Client: An arginine on one of the target's strands sits in a salt bridge with my nanobody. The target is the GAIN-B domain of rat adhesion G protein-coupled receptor L3.

Target sequence: DIVRENTDNIQLEVARLSTEGNLEDLKFPENTGHGSTIQLSANTLKQNGRNGEIRVAFVLYNNLGPYLSTENASMKLGTEAMSTNHSVIVNSPVITAAINKEFSNKVYLADPVVFTVKHIKQSEENFNPNCSFWSYSKRTMTGYWSTQGCRLLTTNKTHTTCSCNHLTNFAVLMAHVEVK

Starting nanobody: QVQLVESGGGLVQAGDSLRLSCAASGRTLSKYSMGWFRQALGKEREFVAVILAYFGNTYYTDSVKGRFTISRDNAKNTVYLQMNSLKPEDTAVYYCARDNGDSRRPITSPDGMDYWGQGTQVTVSS

Modelled complex:
């Protein structure tokens, strides 16, 4: 069973699947053509089944990125000469996959997830894409973007494809390599 | 340390087909993205094809799309490049490469790959 909801800010897909039959890899959203996607392997689905089934949710947040701080992300670019707080942006929707309602906690997987995100801002300057996830600690009430466990696979002017060995809230962060 | 050994190169005529193989030492190619790059005489090494870890998505440089196919056999720990409709412009040393996740560069760039084979020559005559 699959439930879909789409608004200007959110695309959502929720599925309940049997793990006791043939499972195929999942790709969300199924029919976007030119948008952002995320894929989970059948092996990942089978490994996380409970009572012969698995519950999967996919969420694409079109407008969440600007509300998530990039303060600490600039230090991962390996330069101390960044000129302003505006040197790093979240340049994609935030895309999420959750298994059995584990939306906010990092869930480690043996088979990586692969996601492709469409860039929000196109720049004629250099982009330096970073495959990132939002790391939030309830203990400290703080969050930051991290690249741990994620790998850049391909990038072009419109899309970036990444793999990560965990499920969390993903995006691509970009920075100018040139400082004003 | 991983060793990658290419084979299957040779001299062929334009229009012919050729299949390259890349045998990897160690375990489980399916956990790593693998690629083929080539270097013609006097030129820089360039991306040809890559196959992603796990899902097996493939990407090709524009000049080989529709003619070349990358594939892998996980049981044999081997990656293949099927090259059809070969042209003289395809003449180059072909290198197998593996992404180990250490680079911040895309896997379609030579700088994005961590391990390289020694290469196999492909020569396409008119």
């Amino acid at each position: 069973d699959i439930v879909r909801e789409n608004t200007d800010n959110i695309q959502l897909e929720v599925a309940r699947l049997s793990t006791e039959g043939n499972l195929e890899d999942l790709k969300f959203p199924e029919n976007t053509g030119h948008g952002s996607t995320i894929q989970l392997s059948a092996n990942t689905l089978k490994q996380n089944g409970r009572n012969g089934e698995i519950r999967v949710a996919f969420v694409l947040y079109n407008n969440l990125g600007p509300y998530l701080s990039t303060e600490n992300a600039s230090m991962k670019l390996g330069t101390e000469a960044m000129s302003t707080n505006h040197s790093v942006i979240v340049n994609s929707p935030v895309i999420t996959a959750a298994i059995n309602k584990e939306f906010s906690n990092k869930v480690y997987l043996a088979d990586p997830v692969v996601f492709t995100v469409k860039h929000i801002k196109q720049s004629e300057e250099n982009f330096n894409p970073n495959c990132s996830f939002w790391s939030y600690s309830k203990r400290t009430m703080t969050g930051y973007w991290s690249t741990q466990g994620c790998r850049l696979l391909t990038t072009n002017k419109t899309h970036t494809t990444c793999s990560c060995n965990h499920l969390t809230n993903f995006a691509v962060l970009m920075a100018h390599v040139e400082v004003k | 340390q991983v060793q990658l050994v290419e084979s299957g190169g040779g001299l062929v005529q334009a229009g012919d087909s050729l299949r390259l193989s890349c045998a990897a030492s160690g375990r489980t190619l399916s956990k790593y993205s693998m690629g083929w790059f080539r270097q013609a005489l006097g030129k820089e090494r360039e991306f040809v094809a890559v196959i992603l870890a796990y899902f097996g998505n493939t990407y090709y440089t524009d000049s080989v799309k529709g003619r070349f196919t990358i594939s892998r056999d996980n049981a044999k720990n081997t990656v293949y490049l099927q090259m059809n409709s070969l042209k003289p412009e395809d003449t180059a040393v072909y290198y197998c490469a593996r992404d180990n996740g250490d680079s911040r560069r895309p896997i379609t760039s030579p700088d994005g790959m961590d391990y390289w084979g020694q290469g196999t020559q492909v020569t396409v005559s008119s």

Consultant: That is the target's Arg151, paired with the binder's Asp99, numbering sequentially along each chain. The binder's CDR3 runs along the target's Arg151 to Leu153, while CDR2 reaches Gln39, Pro112, Val114 and their neighbours. Every structure here, and every gain, loss or draw, is a computational estimate rather than a measurement. Each candidate is compared with the baseline, the best design so far.

Client: Would F55L in CDR2 count as an affinity-maturing swap?

Consultant: No, it erodes predicted affinity. The binder's Phe55 lies across the target's Asp25, Gln39, Leu40, Ser41 and Val114. With leucine there is no reliable placement, perhaps because this starting design needs the broader side chain.

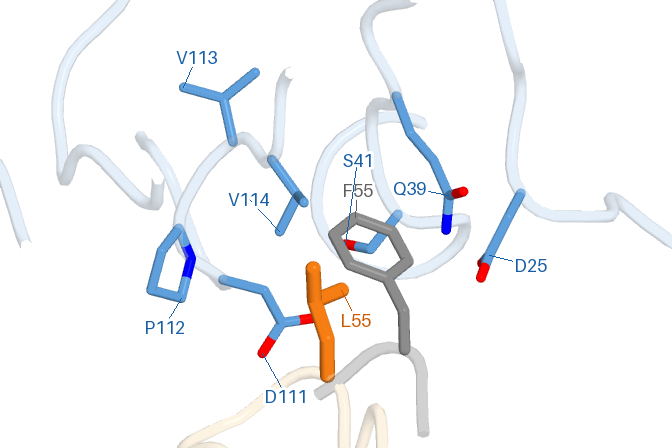
F55L near the target's Asp25, Gln39, Ser41 and Val114, with the old side chain gray, the new one orange and target residues blue. These views use one predicted model apiece and draw its polar contacts as dashes; the text follows the consensus of the predictions, so the two can differ.

Client: Does R105M in CDR3 enhance binding?

Consultant: Yes, predicted binding improves, and this becomes the baseline. Arginine and methionine both hydrogen-bond to the target's Arg151 through the backbone, so the contacts don't explain the gain. Removing a positive charge near another may help.

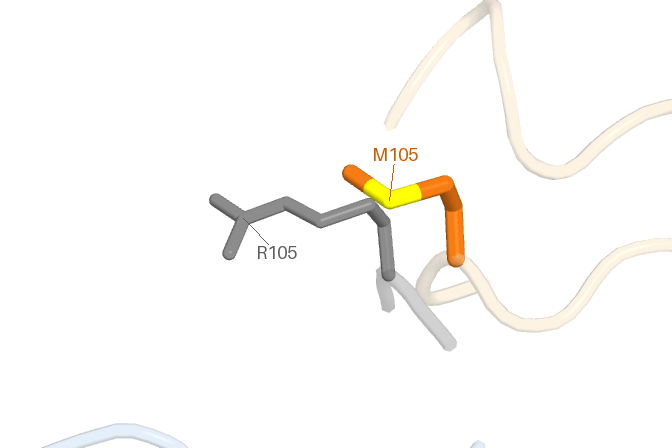
R105M, with no target residue close enough to be drawn.

Client: Could Y54R in CDR2 give a tighter hold?

Consultant: No, the predicted hold is far looser. The binder's Tyr54 rests against the target's Asp111 and Pro112, and the arginine version finds no dependable fit. Despite the nearby aspartate, a flexible charged chain seems a poor substitute for a flat ring.

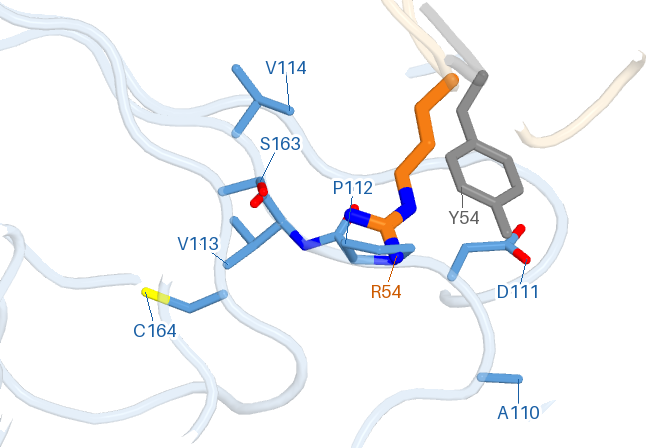
Y54R laid onto the earlier pose, near the target's Asp111, Pro112 and Val114.

Client: What does G101P in CDR3 do to the strength of the complex?

Consultant: It strengthens the modelled complex and joins the baseline. Either residue only grazes the target's Arg151. Proline restricts the backbone, so it may steady the loop in a useful shape.

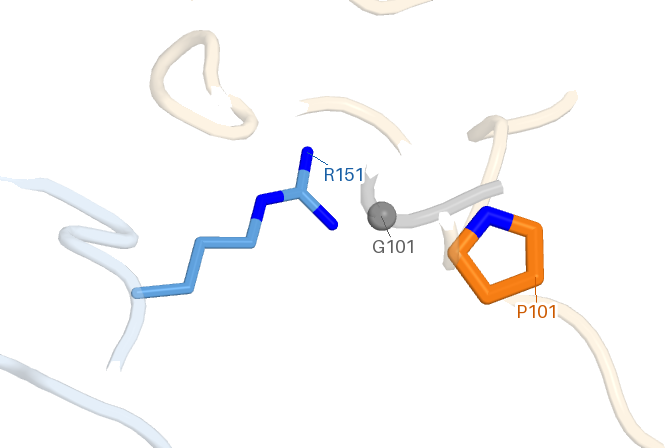
G101P beside the target's Arg151.

Client: Would you keep F55L/S109T or drop it?

Consultant: Keep it; predicted binding improves, so both swaps enter the baseline. Leu55 covers the phenylalanine's patch except the target's Leu40, while CDR3 position 109 has no lasting contact before or after. The binder's Tyr54 trades the target's Asp111 for a hydrogen bond to Ser163, and its Gly112 gains a backbone bond to Arg151. F55L alone hurt the starting design, so either Thr109 or the earlier CDR3 swaps may change its effect.

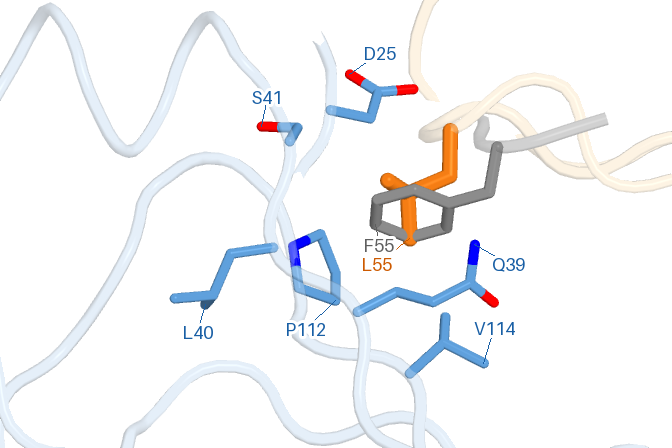
F55L among the target's Asp25, Gln39, Leu40, Ser41 and Val114.

Client: Does T108A/G112P in CDR3 mature affinity?

Consultant: No, predicted affinity falls sharply, with no trustworthy pose. The binder's Thr108 only brushes the target's Leu153 and Thr154, but its Gly112 has that backbone bond to Arg151. Proline could distort the backbone there, though this pair doesn't separate the swaps.

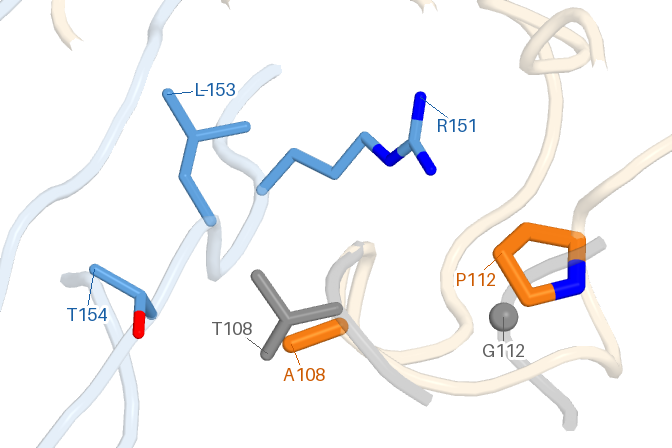
T108A/G112P near the target's Arg151, Leu153 and Thr154.

Client: Is binding enhanced by I107W in CDR3?

Consultant: No, predicted binding is greatly reduced. The binder's Ile107 nestles against the target's Leu153 and pairs with it backbone to backbone. Tryptophan yields no convincing arrangement, probably because it is too bulky where the chains run so close.

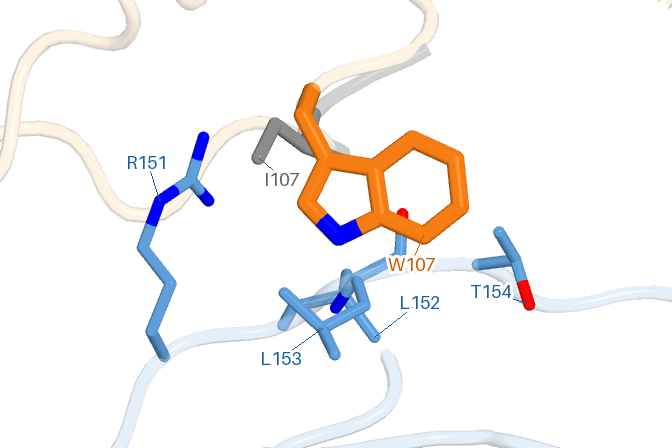
I107W laid onto the earlier pose, beside the target's Arg151 to Thr154.

Client: Could T108S tighten the hold?

Consultant: No, the predicted hold stays similar, and the baseline stands. Where threonine hardly touches, serine hydrogen-bonds to the backbone of the target's Leu153 and leans on Thr154. The binder's Phe47, Tyr54 and Tyr59 pick up the target's Thr154, Asp111 and Thr161 respectively. However, Leu52 leaves Leu153 and Tyr54 leaves Ser163, so gains and losses may cancel.

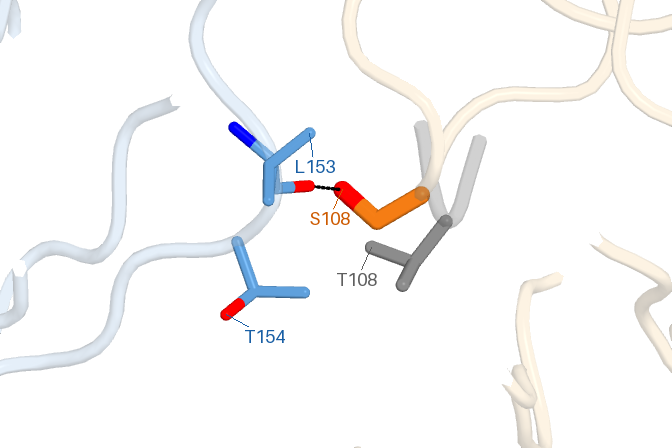
T108S next to the target's Leu153 and Thr154.

Client: How does P106Y/G112L in CDR3 affect the complex?

Consultant: It weakens it greatly in the prediction, leaving the pose uncertain. In the baseline, the binder's Pro106 sits against the target's Leu152 and its Gly112 bonds to Arg151. Both swaps add bulk and change backbone freedom, so either could be responsible.

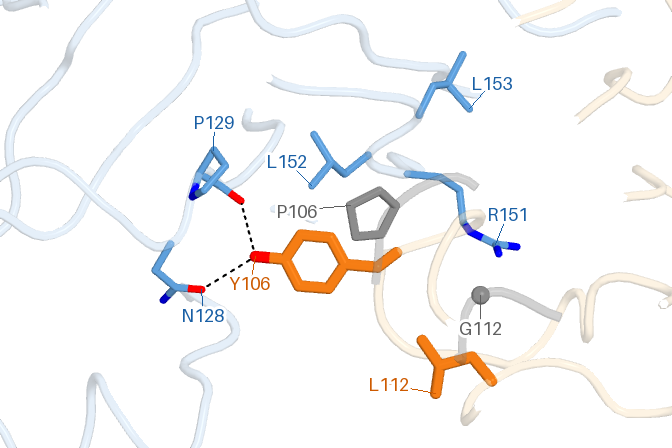
P106Y/G112L near the target's Arg151, Leu152 and Leu153.

Client: Keep or drop P106D?

Consultant: Drop it; predicted binding suffers badly, and no clear binding mode emerges. Aspartate replaces a rigid, nonpolar ring with a charge, which plausibly suits neither the loop's shape nor the target's Leu152.

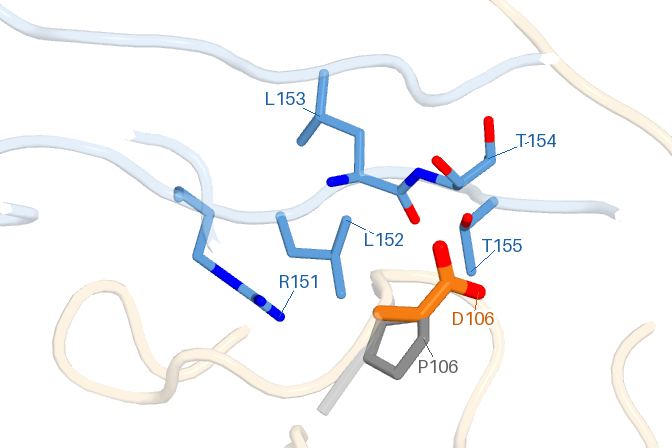
P106D laid onto the earlier pose, along the target's Arg151 to Thr155.

Client: Would Y54T/N100S, spanning CDR2 and CDR3, mature affinity?

Consultant: No, it erodes predicted affinity severely. Tyr54 contacts the target's Pro112, Val114 and Ser163, whereas threonine just skims Ala110. Ser100 lacks Asn100's backbone bond to the target's Arg151. The binder's Leu55 and Asn57 also lose Gln39, and new contacts with the target's Asp111, Arg151 and Gly78 apparently don't compensate. Both swaps give something up, so neither can be singled out.

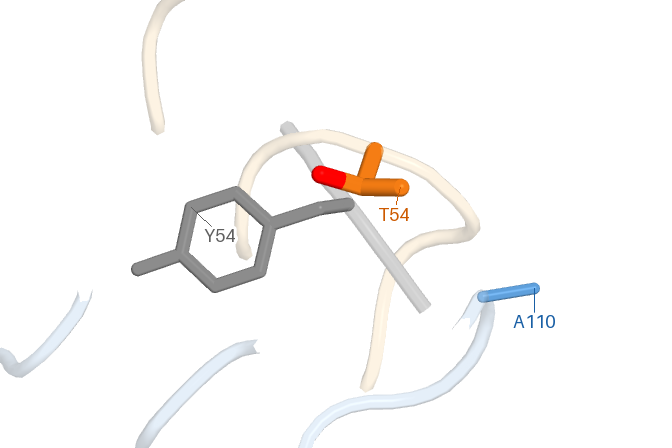
Y54T near the target's Ala110, with the old binder laid onto the new pose.

Client: Does the G56S/T108A variant enhance binding?

Consultant: Yes, predicted binding rises, and both are carried forward. Position 56 in CDR2 makes no consistent contact as glycine or serine. Ala108 goes beyond threonine's light touch to form a backbone-to-backbone bond with the target's Leu153. The binder's Tyr54 trades Ser163 for Asp111, Tyr59 gains Thr161, and Leu52 loses Leu153. T108S made similar changes without a gain, so contacts alone don't assign the credit. The result does suggest that proline was the trouble in T108A/G112P.

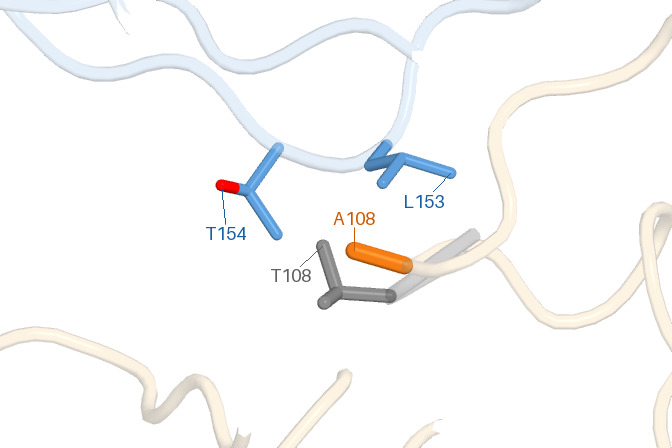
T108A beside the target's Leu153 and Thr154.

Client: Could P106F give a tighter hold?

Consultant: No, a much looser one is predicted. Phenylalanine still meets the target's Leu152, and the binder's Tyr59 gains Leu153, but Asn100 loses its backbone bond to Arg151. Since a nonpolar replacement also fares poorly, proline's compact shape and rigidity probably matter.

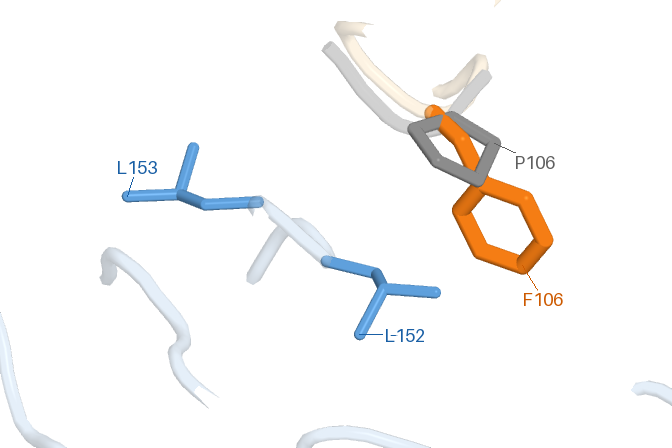
P106F against the target's Leu152 and Leu153.

Client: What does Y59V in CDR2 do to the complex?

Consultant: It weakens the modelled complex greatly. Tyr59 spans the target's Thr154 and Thr161, while valine reaches only Thr154. The binder's Leu55 gains the target's Leu40, which seemingly can't make up for the missing ring.

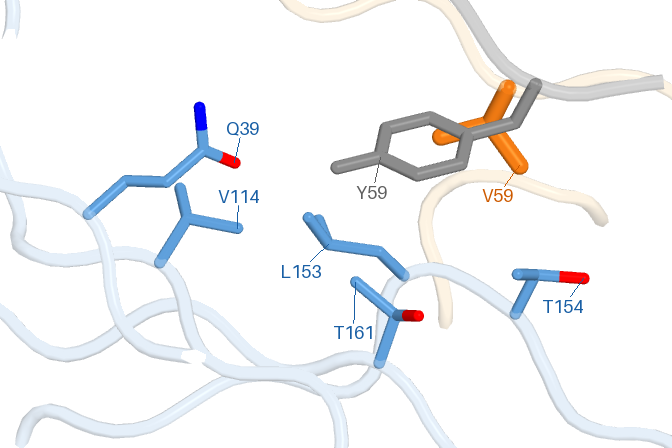
Y59V near the target's Leu153, Thr154 and Thr161.

Client: Would you keep Y54N/N57L, both in CDR2?

Consultant: Drop it; predicted binding suffers heavily. Asn54 makes only glancing contact where tyrosine covers the target's Asp111, Pro112 and Val114, and Leu57 cannot form Asn57's hydrogen bond to Gln39. The pose shifts: the binder's Leu55 leaves Asp25, Gln39 and Ser41, while its Arg104 settles on the target's Lys76 to Gly78. CDR2 appears to lose its footing, through either swap or both.

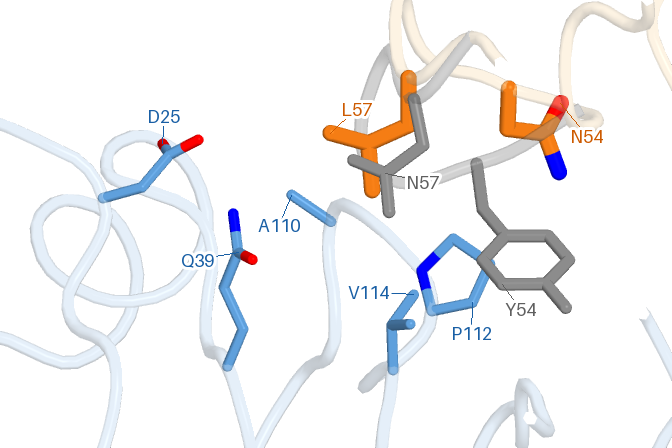
Y54N/N57L near the target's Gln39, Pro112 and Val114, with the old binder laid onto the new pose.

Client: Is Y59N an affinity-maturing swap?

Consultant: No, predicted affinity drops steeply. Asparagine keeps contact with the target's Thr154 and adds a hydrogen bond to it, but loses Thr161. Together with valine, this suggests the position needs tyrosine's reach and broad surface.

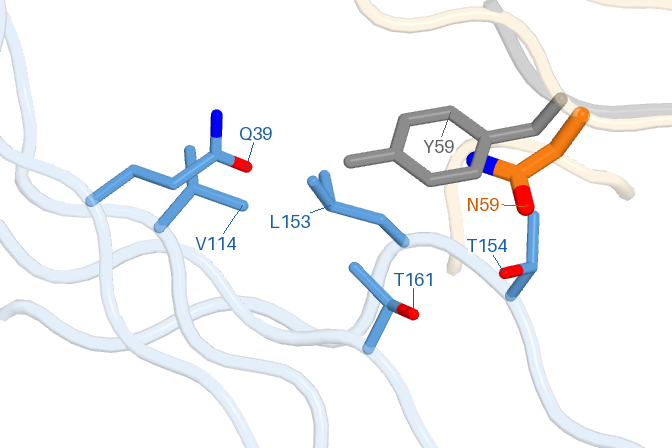
Y59N near the target's Leu153, Thr154 and Thr161.

Client: Does L55N/Y59F enhance binding?

Consultant: No, predicted binding is far weaker, and the binder's placement becomes unreliable. Asparagine brings a polar group to the patch around the target's Gln39 and Val114 that leucine covers, while phenylalanine removes the hydroxyl from the ring lying on Thr154 and Thr161. Either could contribute.

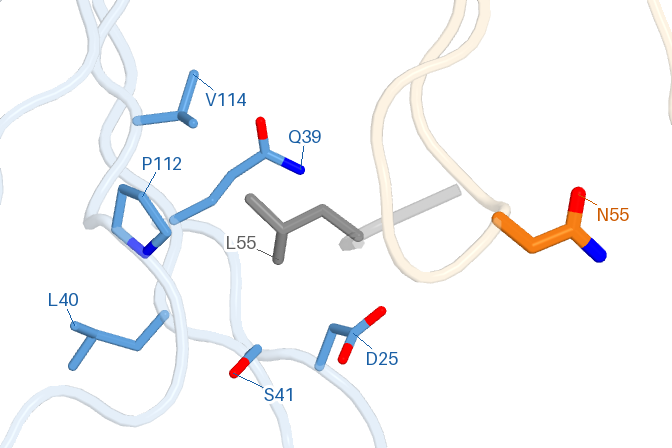
L55N laid onto the earlier pose, near the target's Asp25, Gln39, Ser41 and Val114.

Client: Which design comes out best overall?

Consultant: The one carrying F55L/G56S/G101P/R105M/T108A/S109T. It is predicted to bind far better than the start, with a confidently modelled interface.

Final nanobody: QVQLVESGGGLVQAGDSLRLSCAASGRTLSKYSMGWFRQALGKEREFVAVILAYLSNTYYTDSVKGRFTISRDNAKNTVYLQMNSLKPEDTAVYYCARDNPDSRMPIATPDGMDYWGQGTQVTVSS

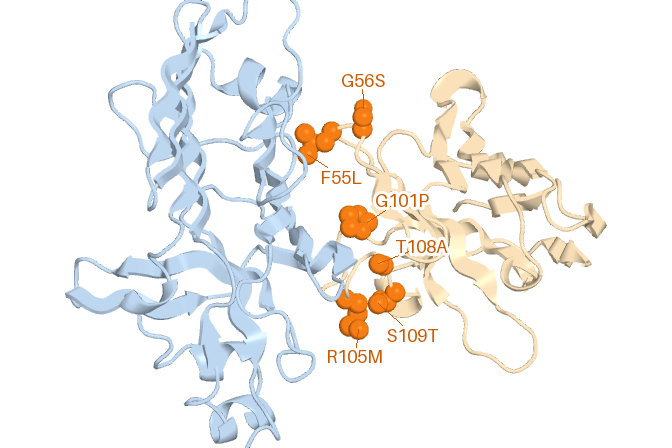
The final complex, with the target pale blue, the binder pale orange and side chains that differ from the start as orange spheres.

Client: So what does this target want from a binder?

Consultant: The predictions favor a CDR3 fitted closely along the target's strand from Arg151 to Leu153. The binder's Asp99 supplies a negative charge for Arg151, and Asn100 and Met105 bond to it through their backbones. Rigid Pro106 meets Leu152, medium-sized nonpolar Ile107 lies against Arg151 and Leu153, and small Ala108 pairs with Leu153's backbone. Proline at 101 is favored too.

In CDR2, they favor tyrosine at 54 over the target's Asp111, Pro112 and Val114, and tyrosine at 59 across Thr154 and Thr161, with framework Phe47 also on Thr154. A nonpolar residue at 55 and Asn57's hydrogen bond hold the area around the target's Gln39.

They disfavor replacing either tyrosine with something smaller, arginine at 54, aromatic or acidic residues at 106, and tryptophan at 107. Replacing the binder's Gly112 or Asn57, or making position 55 polar, also looks risky, though that evidence comes only from paired swaps.